The binder covers a patch of helices, loops and strands on a bacterial polymerase beta nucleotidyltransferase domain-containing protein. On this surface, arginines sit beside a tryptophan, prolines and small nonpolar side chains.

Target: MLQLREQDRHTLQATLARFPEVRRAWVFGSRAAGRARRASDIDLAIEAPALAPARWHDLIEALEQAPVIYRLDVIHLDTLDDPVLKQAILHNRTPL

Starting antibody Fv: VH: EVQLQESGAELMKPGASVKISCKATGYTPNTFRTEWIKQRPGHSLEWIGEIYSSSGIAYYNEKVKGKVTFTADASSNTAYMQLSSLTSEDSAVYYCARVILLEDYWGQGTTLTVSS VL: DIELTQSPATLSVTPGDSVSLSCRASQSVFIDLHWYQQKSHESPRLLIKYASTLDSGIPSRFSGSGSGTDFTLSINSVETEDFGVYFCQQDFQYPETFGGGTKLDIK

Predicted complex (target, then binder):
């Protein structure tokens, strides 16, 4: 169950839509599992196999400028070098 | 309204090459990802591959290695697929597809007929 | 390549019947399984994304379920406009693949 305000969901979706290299974005962690607390971070995993490092920087900057009051933890799923975390995300993620 | 317009039907001889286009209209951003899908009569859909206009990076189904080349022109919002050394097995409808503003769009299909 | 096996190949029903269509993956695709409808001489139309999420504008008589390797598309009270071919598609890993399709025919 995704615990995310519809306003924040739409804001994040609109920001990501500016980056066609993003195949899709996932919410994971406590918000995906329905365990979110007040002030919990929003954990995002970005699937973008063709996204160049400079464009990743631009994407992160755009997300930081987005009017979402929660802190965003953003991971580039395609370059993630942590197999335990990657498996956890695959088993407990929701499409943004 | 956003639409994907493919180039028109083609009748080709064996051994020739053809280039199919896929242009987005009503679409403002110049960076895009285009997927290409083949469907022979009475068969399922077959993913050919995709191209990113920003980098020119392409991913191809291994089954089409050496047959297909993707290119893209970001300034015209157009993606291209070239098929070479045509055979009757290339006779099919070819679709392009994109996700634009989180919505799924498909071209109308380009019918390619390779006479034997 | 991840093979998607759809069954049955053809399903003949009367309007008003409820049906279920199966898609089985040769390995886990988690929830990265989508359903398309294709009517004669038309482009495919996305119905269900991520196994169970209805695409915008799709009637609620359509539903999807499953994860991993076994997936089901259900149609509650089939209407005459629902006849056509249904494909499942995975985009978990390259190359993306489609199932062989299930043809839904009027009995």
């Amino acid at each position: 169950m995704l615990q995310l305000r519809e306003q924040d969901r739409h804001t994040l979706q609109a920001t990501l839509a500016r980056f066609p290299e993003v195949r899709r974005a996932w919410v994971f962690g406590s918000r995906a599992a329905g365990r979110a607390r007040r002030a919990s971070d929003i954990d995002l995993a970005i699937e973008a196999p063709a996204l160049a490092p400079a464009r990743w920087h631009d994407l992160i900057e755009a997300l930081e400028q987005a009017p979402v009051i929660y802190r965003l933890d953003v991971i580039h799923l395609d370059t993630l070098d942590d197999p335990v975390l990657k498996q956890a995300i695959l088993h407990n993620r929701t499409p943004l | 309204e956003v639409q994907l317009q493919e180039s028109g039907a083609e009748l080709m001889k064996p051994g020739a090459s053809v280039k199919i286009s896929c242009k987005a209209t009503g679409y403002t951003p110049n960076t895009f990802r285009t997927e290409w899908i083949k469907q022979r009569p009475g068969h399922s859909l077959e993913w050919i591959g995709e191209i990113y206009s920003s980098s020119g990076i392409a991913y191809y189904n291994e089954k089409v290695k050496g047959k297909v080349t993707f290119t893209a022109d970001a300034s015209s919002n157009t993606a291209y697929m070239q098929l070479s050394s045509l055979t009757s097995e290339d006779s099919a409808v070819y679709y392009c597809a994109r996700v634009i503003l989180l919505e799924d769009y498909w071209g109308q299909g380009t019918t390619l007929t390779v006479s034997s | 390549d991840i093979e998607l096996t759809q069954s049955p190949a053809t399903l003949s029903v009367t309007p008003g019947d409820s049906v279920s269509l199966s898609c089985r993956a040769s390995q886990s695709v988690f929830i990265d399984l989508h359903w398309y409808q294709q009517k004669s001489h038309e482009s495919p139309r996305l119905l269900i994304k991520y196994a169970s999420t209805l695409d915008s504008g799709i009637p609620s008589r359509f539903s999807g379920s499953g994860s991993g390797t076994d997936f089901t598309l259900s149609i509650n009270s089939v209407e005459t406009e629902d006849f056509g071919v249904y494909f499942c598609q995975q985009d978990f890993q390259y190359p993306e693949t489609f199932g062989g399709g299930t043809k839904l025919d009027i009995k």

Residues marked VH or VL belong to the antibody, numbered sequentially along each chain, and all others belong to the target. Every structure and outcome here comes from prediction, with no binding measured. Each design modifies, and is compared with, the best design so far, initially the starting Fv.

## Design 1

Problem: VH Ile57 rests on Ala50, and VL Glu96 forms a salt bridge with Arg23. What do VH p.Ile57Val and VL p.Glu96Leu do?

Solution: The prediction is about level, so the starting Fv stays. Valine still reaches Ala50. Leucine only grazes Arg23, but VH Glu35 now pairs with that arginine, perhaps compensating.

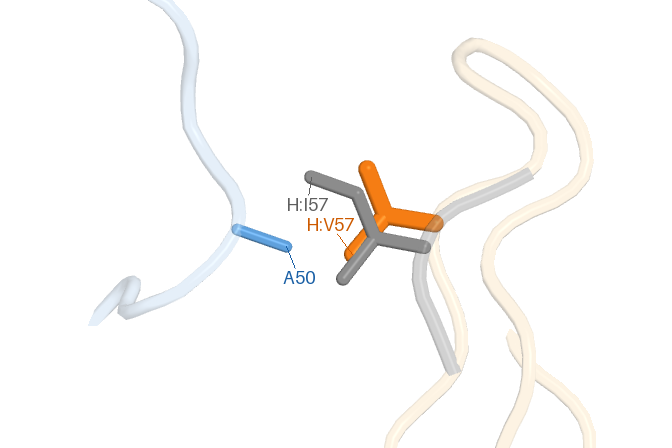
VH p.Ile57Val beside Ala50, with the old side chain gray, the new one orange and target residues blue. Only one of the repeated predictions is pictured each time, with dashes for its possible hydrogen bonds; only those that persist from model to model count as bonds in the text.

## Design 2

Problem: VH Thr31 lies against Pro20, VH Ser55 grazes Ala50, and VH Leu102 meets Gln13. How do VH p.Thr31Trp, p.Ser55Phe and p.Leu102Ala fare?

Solution: They come out far behind in the prediction and are dropped. VH Phe55 reaches Glu21, but the tryptophan hardly meets Pro20 and the alanine loses Gln13. The hydrogen bond from VH Ser54 to Glu21 also goes, suggesting a disturbed fit.

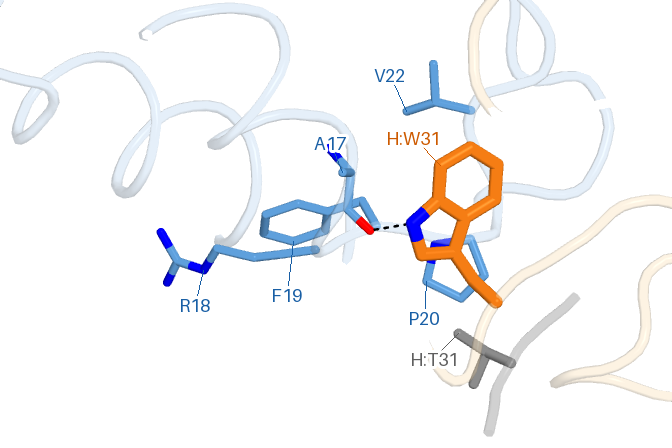
VH p.Thr31Trp near Pro20 and its neighbours, with the old binder laid onto the new pose.

## Design 3

Problem: VH Glu50 brushes Arg23, while VL Asp91 binds Arg24 through a salt bridge and a backbone hydrogen bond. What follows from VH p.Glu50Gly and VL p.Asp91Glu?

Solution: The pair is expected to hurt and is set aside. The longer VL Glu91 bridges to Arg23 as well as Arg24, but glycine offers no steady contact, and VH loses its grip at Glu21 and Ala50. Those losses may outweigh the extra charge pairing.

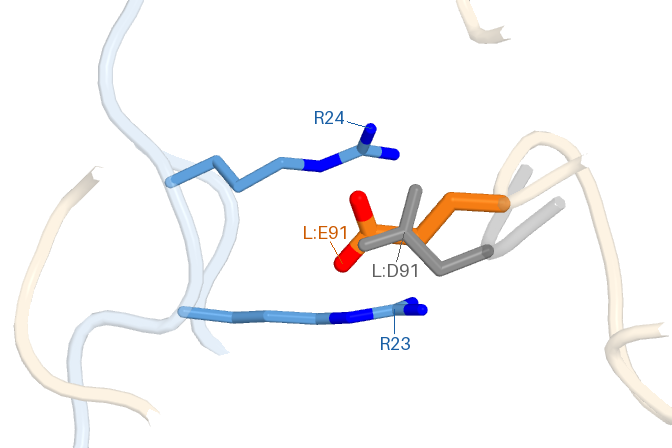
VL p.Asp91Glu with Arg23 and Arg24.

## Design 4

Problem: VH Tyr52 covers Glu21 and Ala50, and VL Tyr50 lies across Arg24, Trp26 and Pro95. What happens with VH p.Tyr52His and VL p.Tyr50Phe?

Solution: This design scores far below the starting Fv and is discarded. No reliable binding arrangement emerges, so contacts cannot show whether the smaller ring or the missing hydroxyl matters.

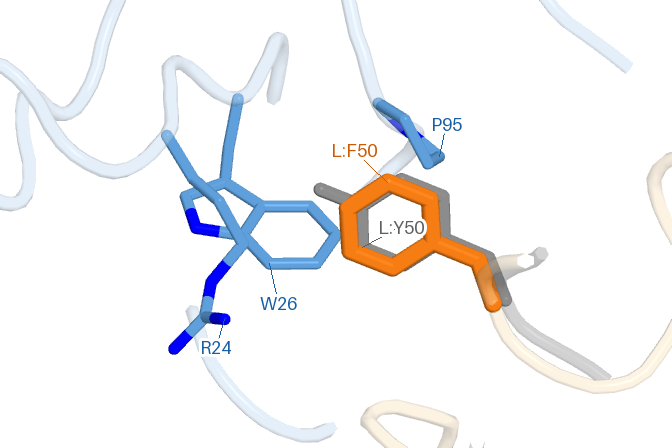
VL p.Tyr50Phe with Arg24, Trp26 and Pro95.

## Design 5

Problem: VH Phe32 skims Pro20, and VH Ser54 hydrogen-bonds to Glu21. Do VH p.Phe32Tyr and p.Ser54Asn make a difference?

Solution: Little changes in the prediction, and neither is kept. Tyrosine remains peripheral, and asparagine, also a hydrogen-bond donor, preserves the link to Glu21. New contacts from VH Leu101 to Ala17 and VL Tyr94 to Arg23 bring no clear gain.

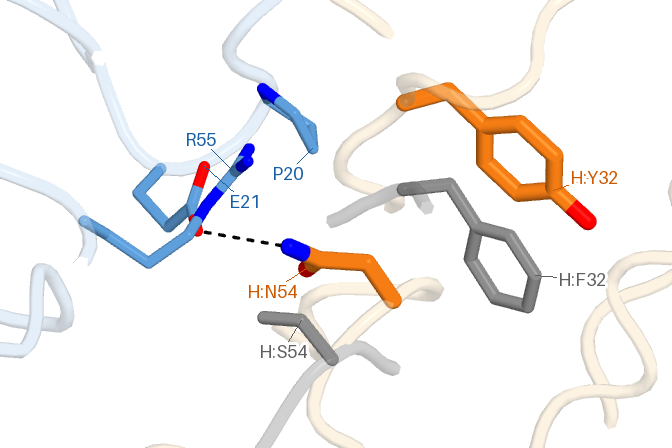
VH p.Ser54Asn and p.Phe32Tyr near Pro20, Glu21 and Arg55.

## Design 6

Problem: VH Arg33 sits near the like-charged Arg23, and VH Ser55 grazes Ala50. VL Asp32 pairs with Arg24 and Arg93 and touches Trp26. What about VH p.Arg33Gln, VH p.Ser55Ile and VL p.Asp32Pro?

Solution: The set is expected to hurt badly and is dropped. The antibody has no dependable placement. Proline removes an acid from between arginines and constrains the backbone, making it a plausible but unproven cause.

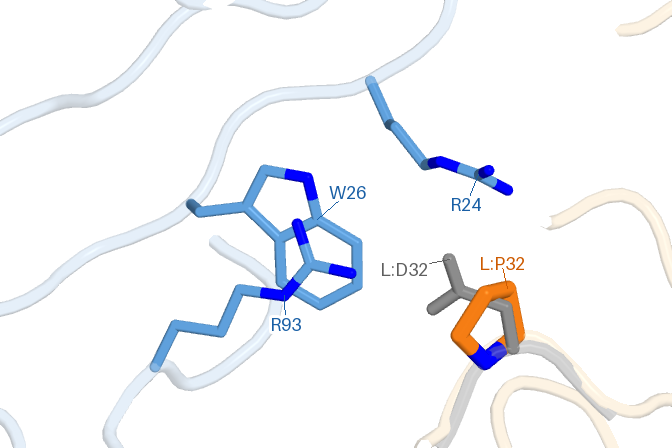
VL p.Asp32Pro with Arg24, Trp26 and Arg93, the variant laid onto the earlier design's pose.

## Design 7

Problem: VH Leu102 contacts Gln13, and VL Tyr50 covers Arg24, Trp26 and Pro95. Where do VH p.Leu102Met and VL p.Tyr50Phe land?

Solution: They score about even with the starting Fv, which stays. Both replacements keep the old contacts. The VL hydroxyl therefore looks dispensable, which points toward VH p.Tyr52His as the trouble in design 4.

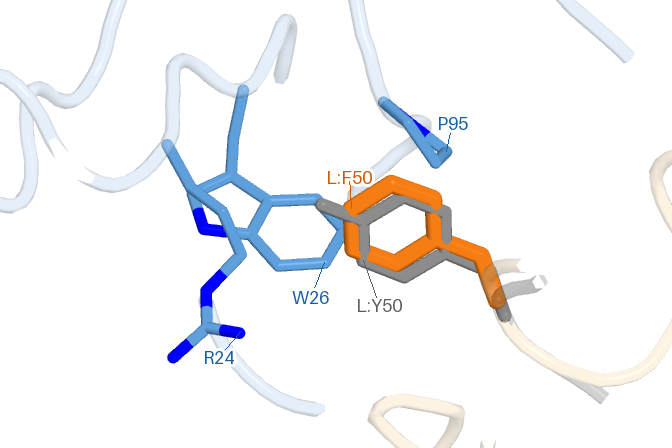
VL p.Tyr50Phe beside Arg24, Trp26 and Pro95.

## Design 8

Problem: VH Ile57 touches Ala50, VH Leu101 just reaches Ala17, and VL Tyr94 lies against Arg23 and Pro49. What comes of VH p.Ile57Leu, VH p.Leu101Tyr and VL p.Tyr94Glu?

Solution: The design falls far behind in the prediction and is not kept. VH Leu57 retains Ala50 and VH Tyr101 settles on Ala17, but VL Glu94 leaves Pro49 and scarcely meets Arg23. An opposite charge may be a poor substitute for a ring here.

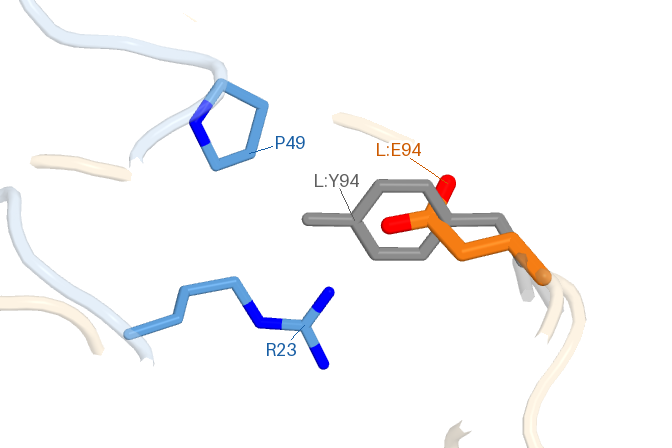
VL p.Tyr94Glu with Arg23 and Pro49.

## Design 9

Problem: VH Leu101 grazes Ala17, VH Leu102 meets Gln13, and VL Phe30 rests on Leu90 and His91. How do VH p.Leu101Met, VH p.Leu102Phe and VL p.Phe30Tyr compare?

Solution: Together they are expected to help, and this becomes the best design so far. Methionine lies along Ala14 and Ala17, phenylalanine adds Leu16 to Gln13, and tyrosine keeps the old VL contacts. Fuller nonpolar coverage of the target helix probably contributes, though no change is isolated.

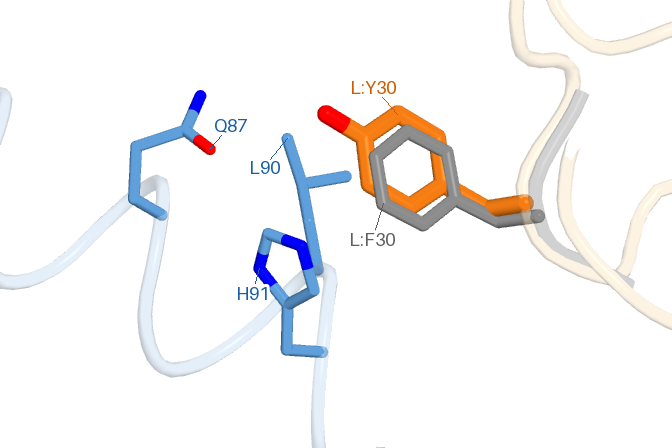
VL p.Phe30Tyr with Gln87, Leu90 and His91.

## Design 10

Problem: VH Thr31 sits on Pro20, and VH Ser54 donates a hydrogen bond to Glu21. What is the effect of VH p.Thr31Asp and p.Ser54Thr?

Solution: The pair scores above design 9 and is carried forward. Aspartate stays on Pro20. Threonine keeps the hydrogen bond and now also presses against Pro20 and Glu21. Its added methyl group may tighten the fit, although either change could supply the gain.

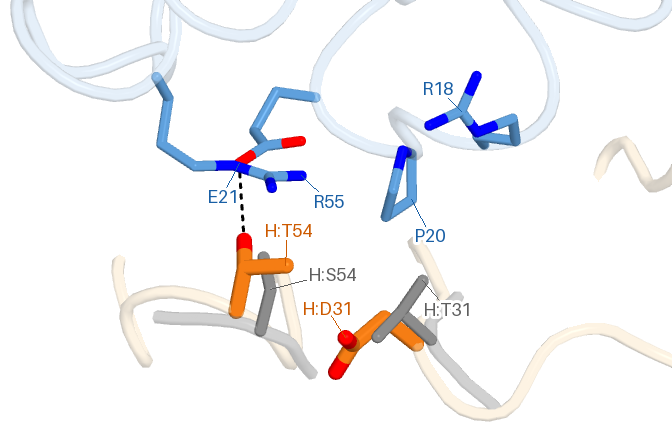
VH p.Ser54Thr and p.Thr31Asp with Arg18, Pro20, Glu21 and Arg55.

## Design 11

Problem: VH Pro29 brushes Ala17. VH Tyr59 now hydrogen-bonds to the Pro49 backbone and touches Ala50, while VL Tyr50 covers Arg24, Trp26 and Pro95. What do VH p.Pro29Lys, VH p.Tyr59Glu and VL p.Tyr50Leu bring?

Solution: They score far below design 10 and are dropped. Leucine keeps the VL contacts, but neither new charged residue engages the target steadily, and VH Thr54 loses Pro20 and its bond to Glu21. A loosened CDR-H2 loop is a likely explanation.

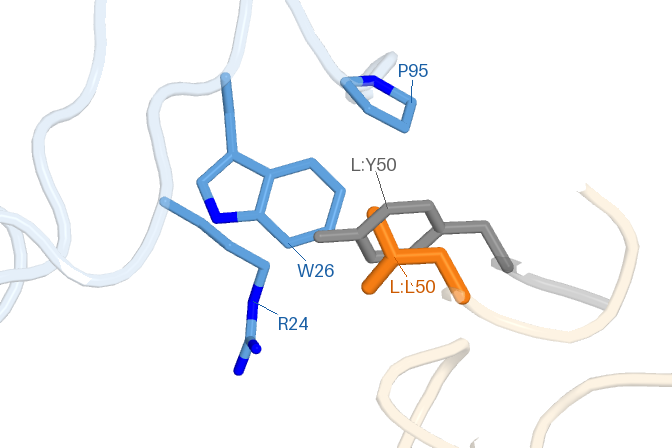
VL p.Tyr50Leu with Arg24, Trp26 and Pro95.

## Design 12

Problem: VH Pro29 skims Ala17, and VL Tyr30 rests on Leu90 and His91. Do VH p.Pro29Tyr and VL p.Tyr30Phe shift the result?

Solution: The prediction is essentially a tie, so design 10 stays. VH Tyr29 reaches Ala17 and Arg18 without evident benefit. VL Phe30 keeps the same partners, suggesting that the ring matters more than its hydroxyl.

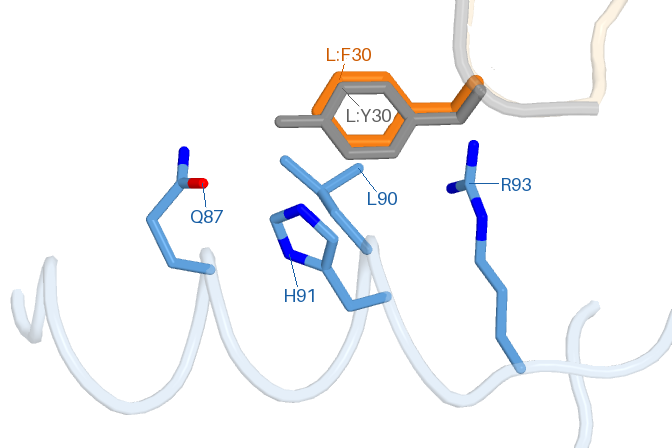
VL p.Tyr30Phe with Gln87, Leu90, His91 and Arg93.

## Design 13

Problem: VH Glu50 now forms a salt bridge with Arg23, and VH Phe102 covers Gln13 and Leu16. How do VH p.Glu50Asn and p.Phe102Leu turn out?

Solution: They are expected to hurt greatly, and neither is kept. The complex cannot be placed with confidence. Since the starting Fv accommodates VH Leu102, suspicion falls more on the lost acid.

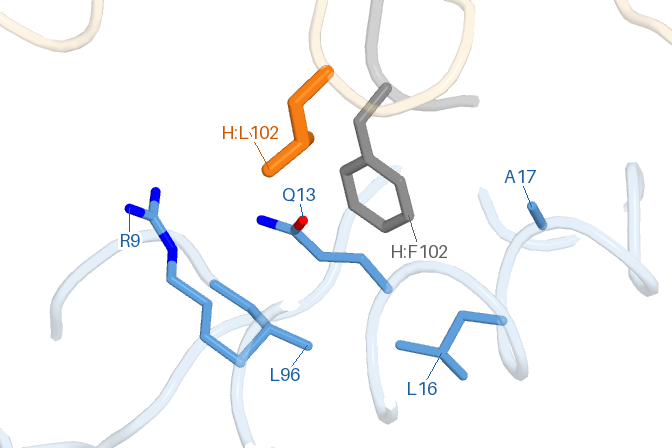
VH p.Phe102Leu with Arg9, Gln13, Leu16, Ala17 and Leu96.

## Design 14

Problem: VH Met101 lies along Ala14 and Ala17, VL Tyr30 meets Leu90 and His91, and VL Glu96 pairs with Arg23. What results from VH p.Met101Leu, VL p.Tyr30Phe and VL p.Glu96Asp?

Solution: This design comes out behind in the prediction and is set aside. The VL replacements keep their contacts, though VL Tyr94 loses a hydrogen bond to Arg23. Leucine gives up Ala14 and only grazes Ala17, so methionine's longer reach may matter.

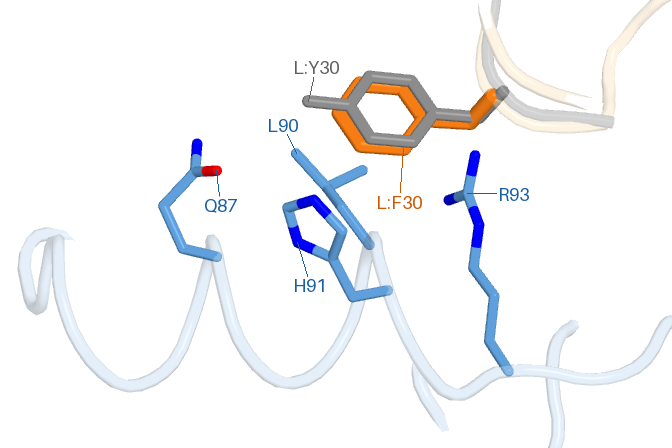
VL p.Tyr30Phe near Gln87, Leu90, His91 and Arg93.

## Design 15

Problem: VH Glu50 pairs with Arg23, VL Asp91 with Arg24, and VH Phe102 covers Gln13 and Leu16. What happens with VH p.Glu50Met, VH p.Phe102Leu and VL p.Asp91Leu?

Solution: The set scores far below design 10 and is discarded. No trustworthy arrangement is found. Nonpolar side chains cannot balance the arginines as the acids do, which plausibly explains the result.

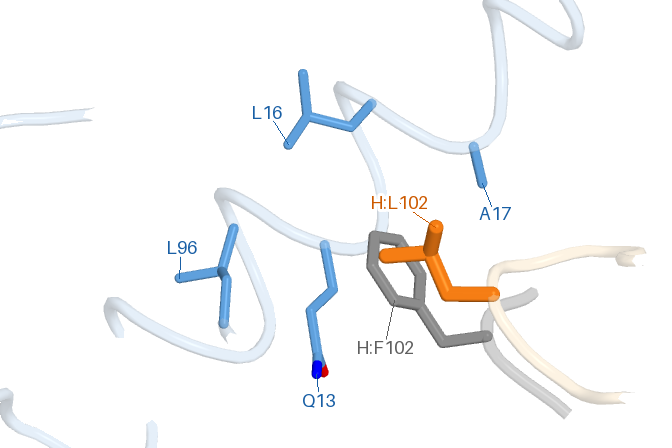
VH p.Phe102Leu with Gln13, Leu16, Ala17 and Leu96.

## Design 16

Problem: VH Tyr52 spans Pro20, Glu21 and Ala50, and VL Tyr50 spans Arg24, Trp26 and Pro95. How do VH p.Tyr52Asp and VL p.Tyr50Phe fare?

Solution: They land far behind in the prediction and are dropped. The binding arrangement is uncertain. With VL Phe50 tolerated in design 7, the likelier cause is VH Asp52, which removes a broad ring and brings negative charge near Glu21.

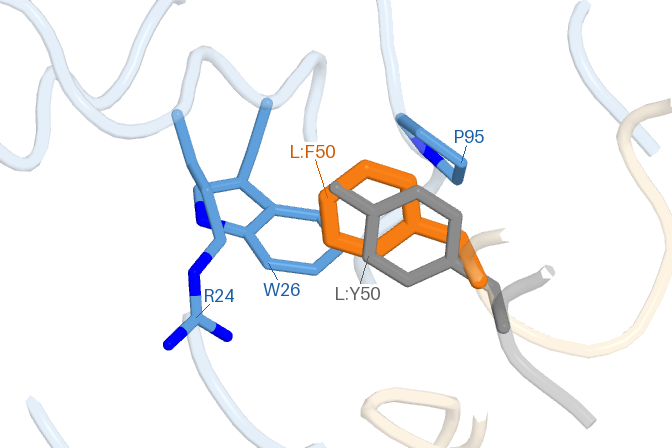
VL p.Tyr50Phe near Arg24, Trp26 and Pro95.

## Design 17

Problem: VH Tyr52 covers Pro20, Glu21 and Ala50, VH Phe102 covers Gln13 and Leu16, and VL Tyr50 covers Arg24, Trp26 and Pro95. What do VH p.Tyr52Asn, VH p.Phe102His and VL p.Tyr50Gln do?

Solution: They are expected to hurt severely and are not kept. The antibody finds no convincing position. Each replacement is smaller and more polar, so lost packing is a reasonable guess.

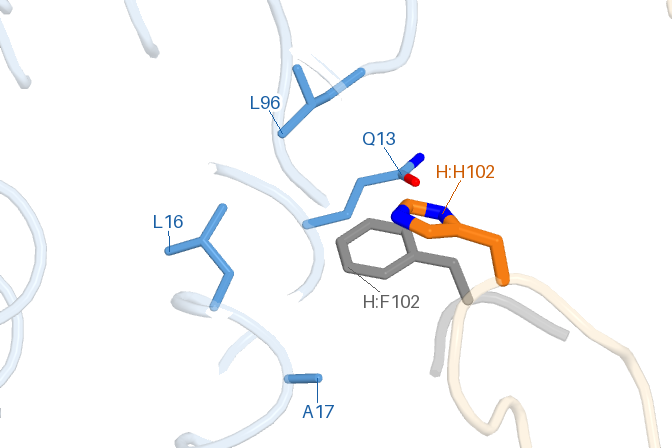
VH p.Phe102His with Gln13, Leu16, Ala17 and Leu96, the variant laid onto the earlier design's pose.

## What the target wants

Design 10 is the best overall, scoring above the starting Fv with a confidently predicted interface. It carries VH p.Thr31Asp, p.Ser54Thr, p.Leu101Met and p.Leu102Phe, plus VL p.Phe30Tyr.

Final sequence: VH: EVQLQESGAELMKPGASVKISCKATGYTPNDFRTEWIKQRPGHSLEWIGEIYSTSGIAYYNEKVKGKVTFTADASSNTAYMQLSSLTSEDSAVYYCARVIMFEDYWGQGTTLTVSS VL: DIELTQSPATLSVTPGDSVSLSCRASQSVYIDLHWYQQKSHESPRLLIKYASTLDSGIPSRFSGSGSGTDFTLSINSVETEDFGVYFCQQDFQYPETFGGGTKLDIK

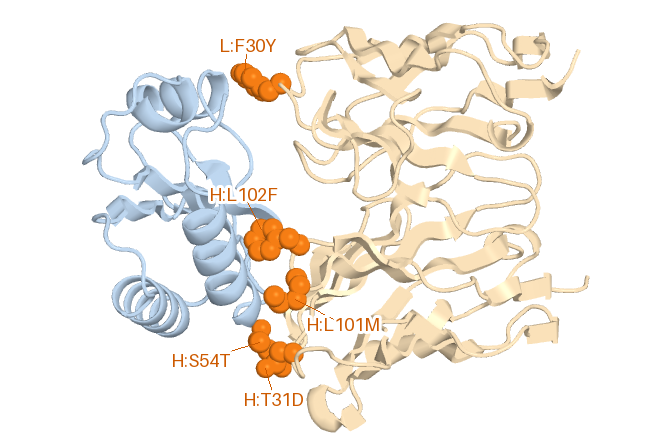
The whole final complex, with the target pale blue, the binder pale orange and side chains that differ from the start as orange spheres.

The predictions favor acids facing the target's arginines: VH Glu50 and VL Glu96 at Arg23, VL Asp91 at Arg24, and VL Asp32 between Arg24 and Arg93. Of these, VL Glu96 looks replaceable when another acid steps in.

Around them, the predictions favor rings: VH Tyr52 over Pro20, Glu21 and Ala50, VH Tyr59 and VL Tyr94 by Pro49, and tyrosine or phenylalanine at VL 50 against Trp26 and at VL 30 against Leu90 and His91. The helix from Gln13 to Ala17 appears to suit the nonpolar reach of VH Met101 and Phe102. Near Pro20 and Glu21, the favored pairing is VH Asp31 with a compact hydrogen-bond donor, VH Thr54.

Although these changes come in combinations, the predictions argue against removing the acids at VH 50, VL 32 or VL 91, and against trading the interface tyrosines for small polar or charged side chains.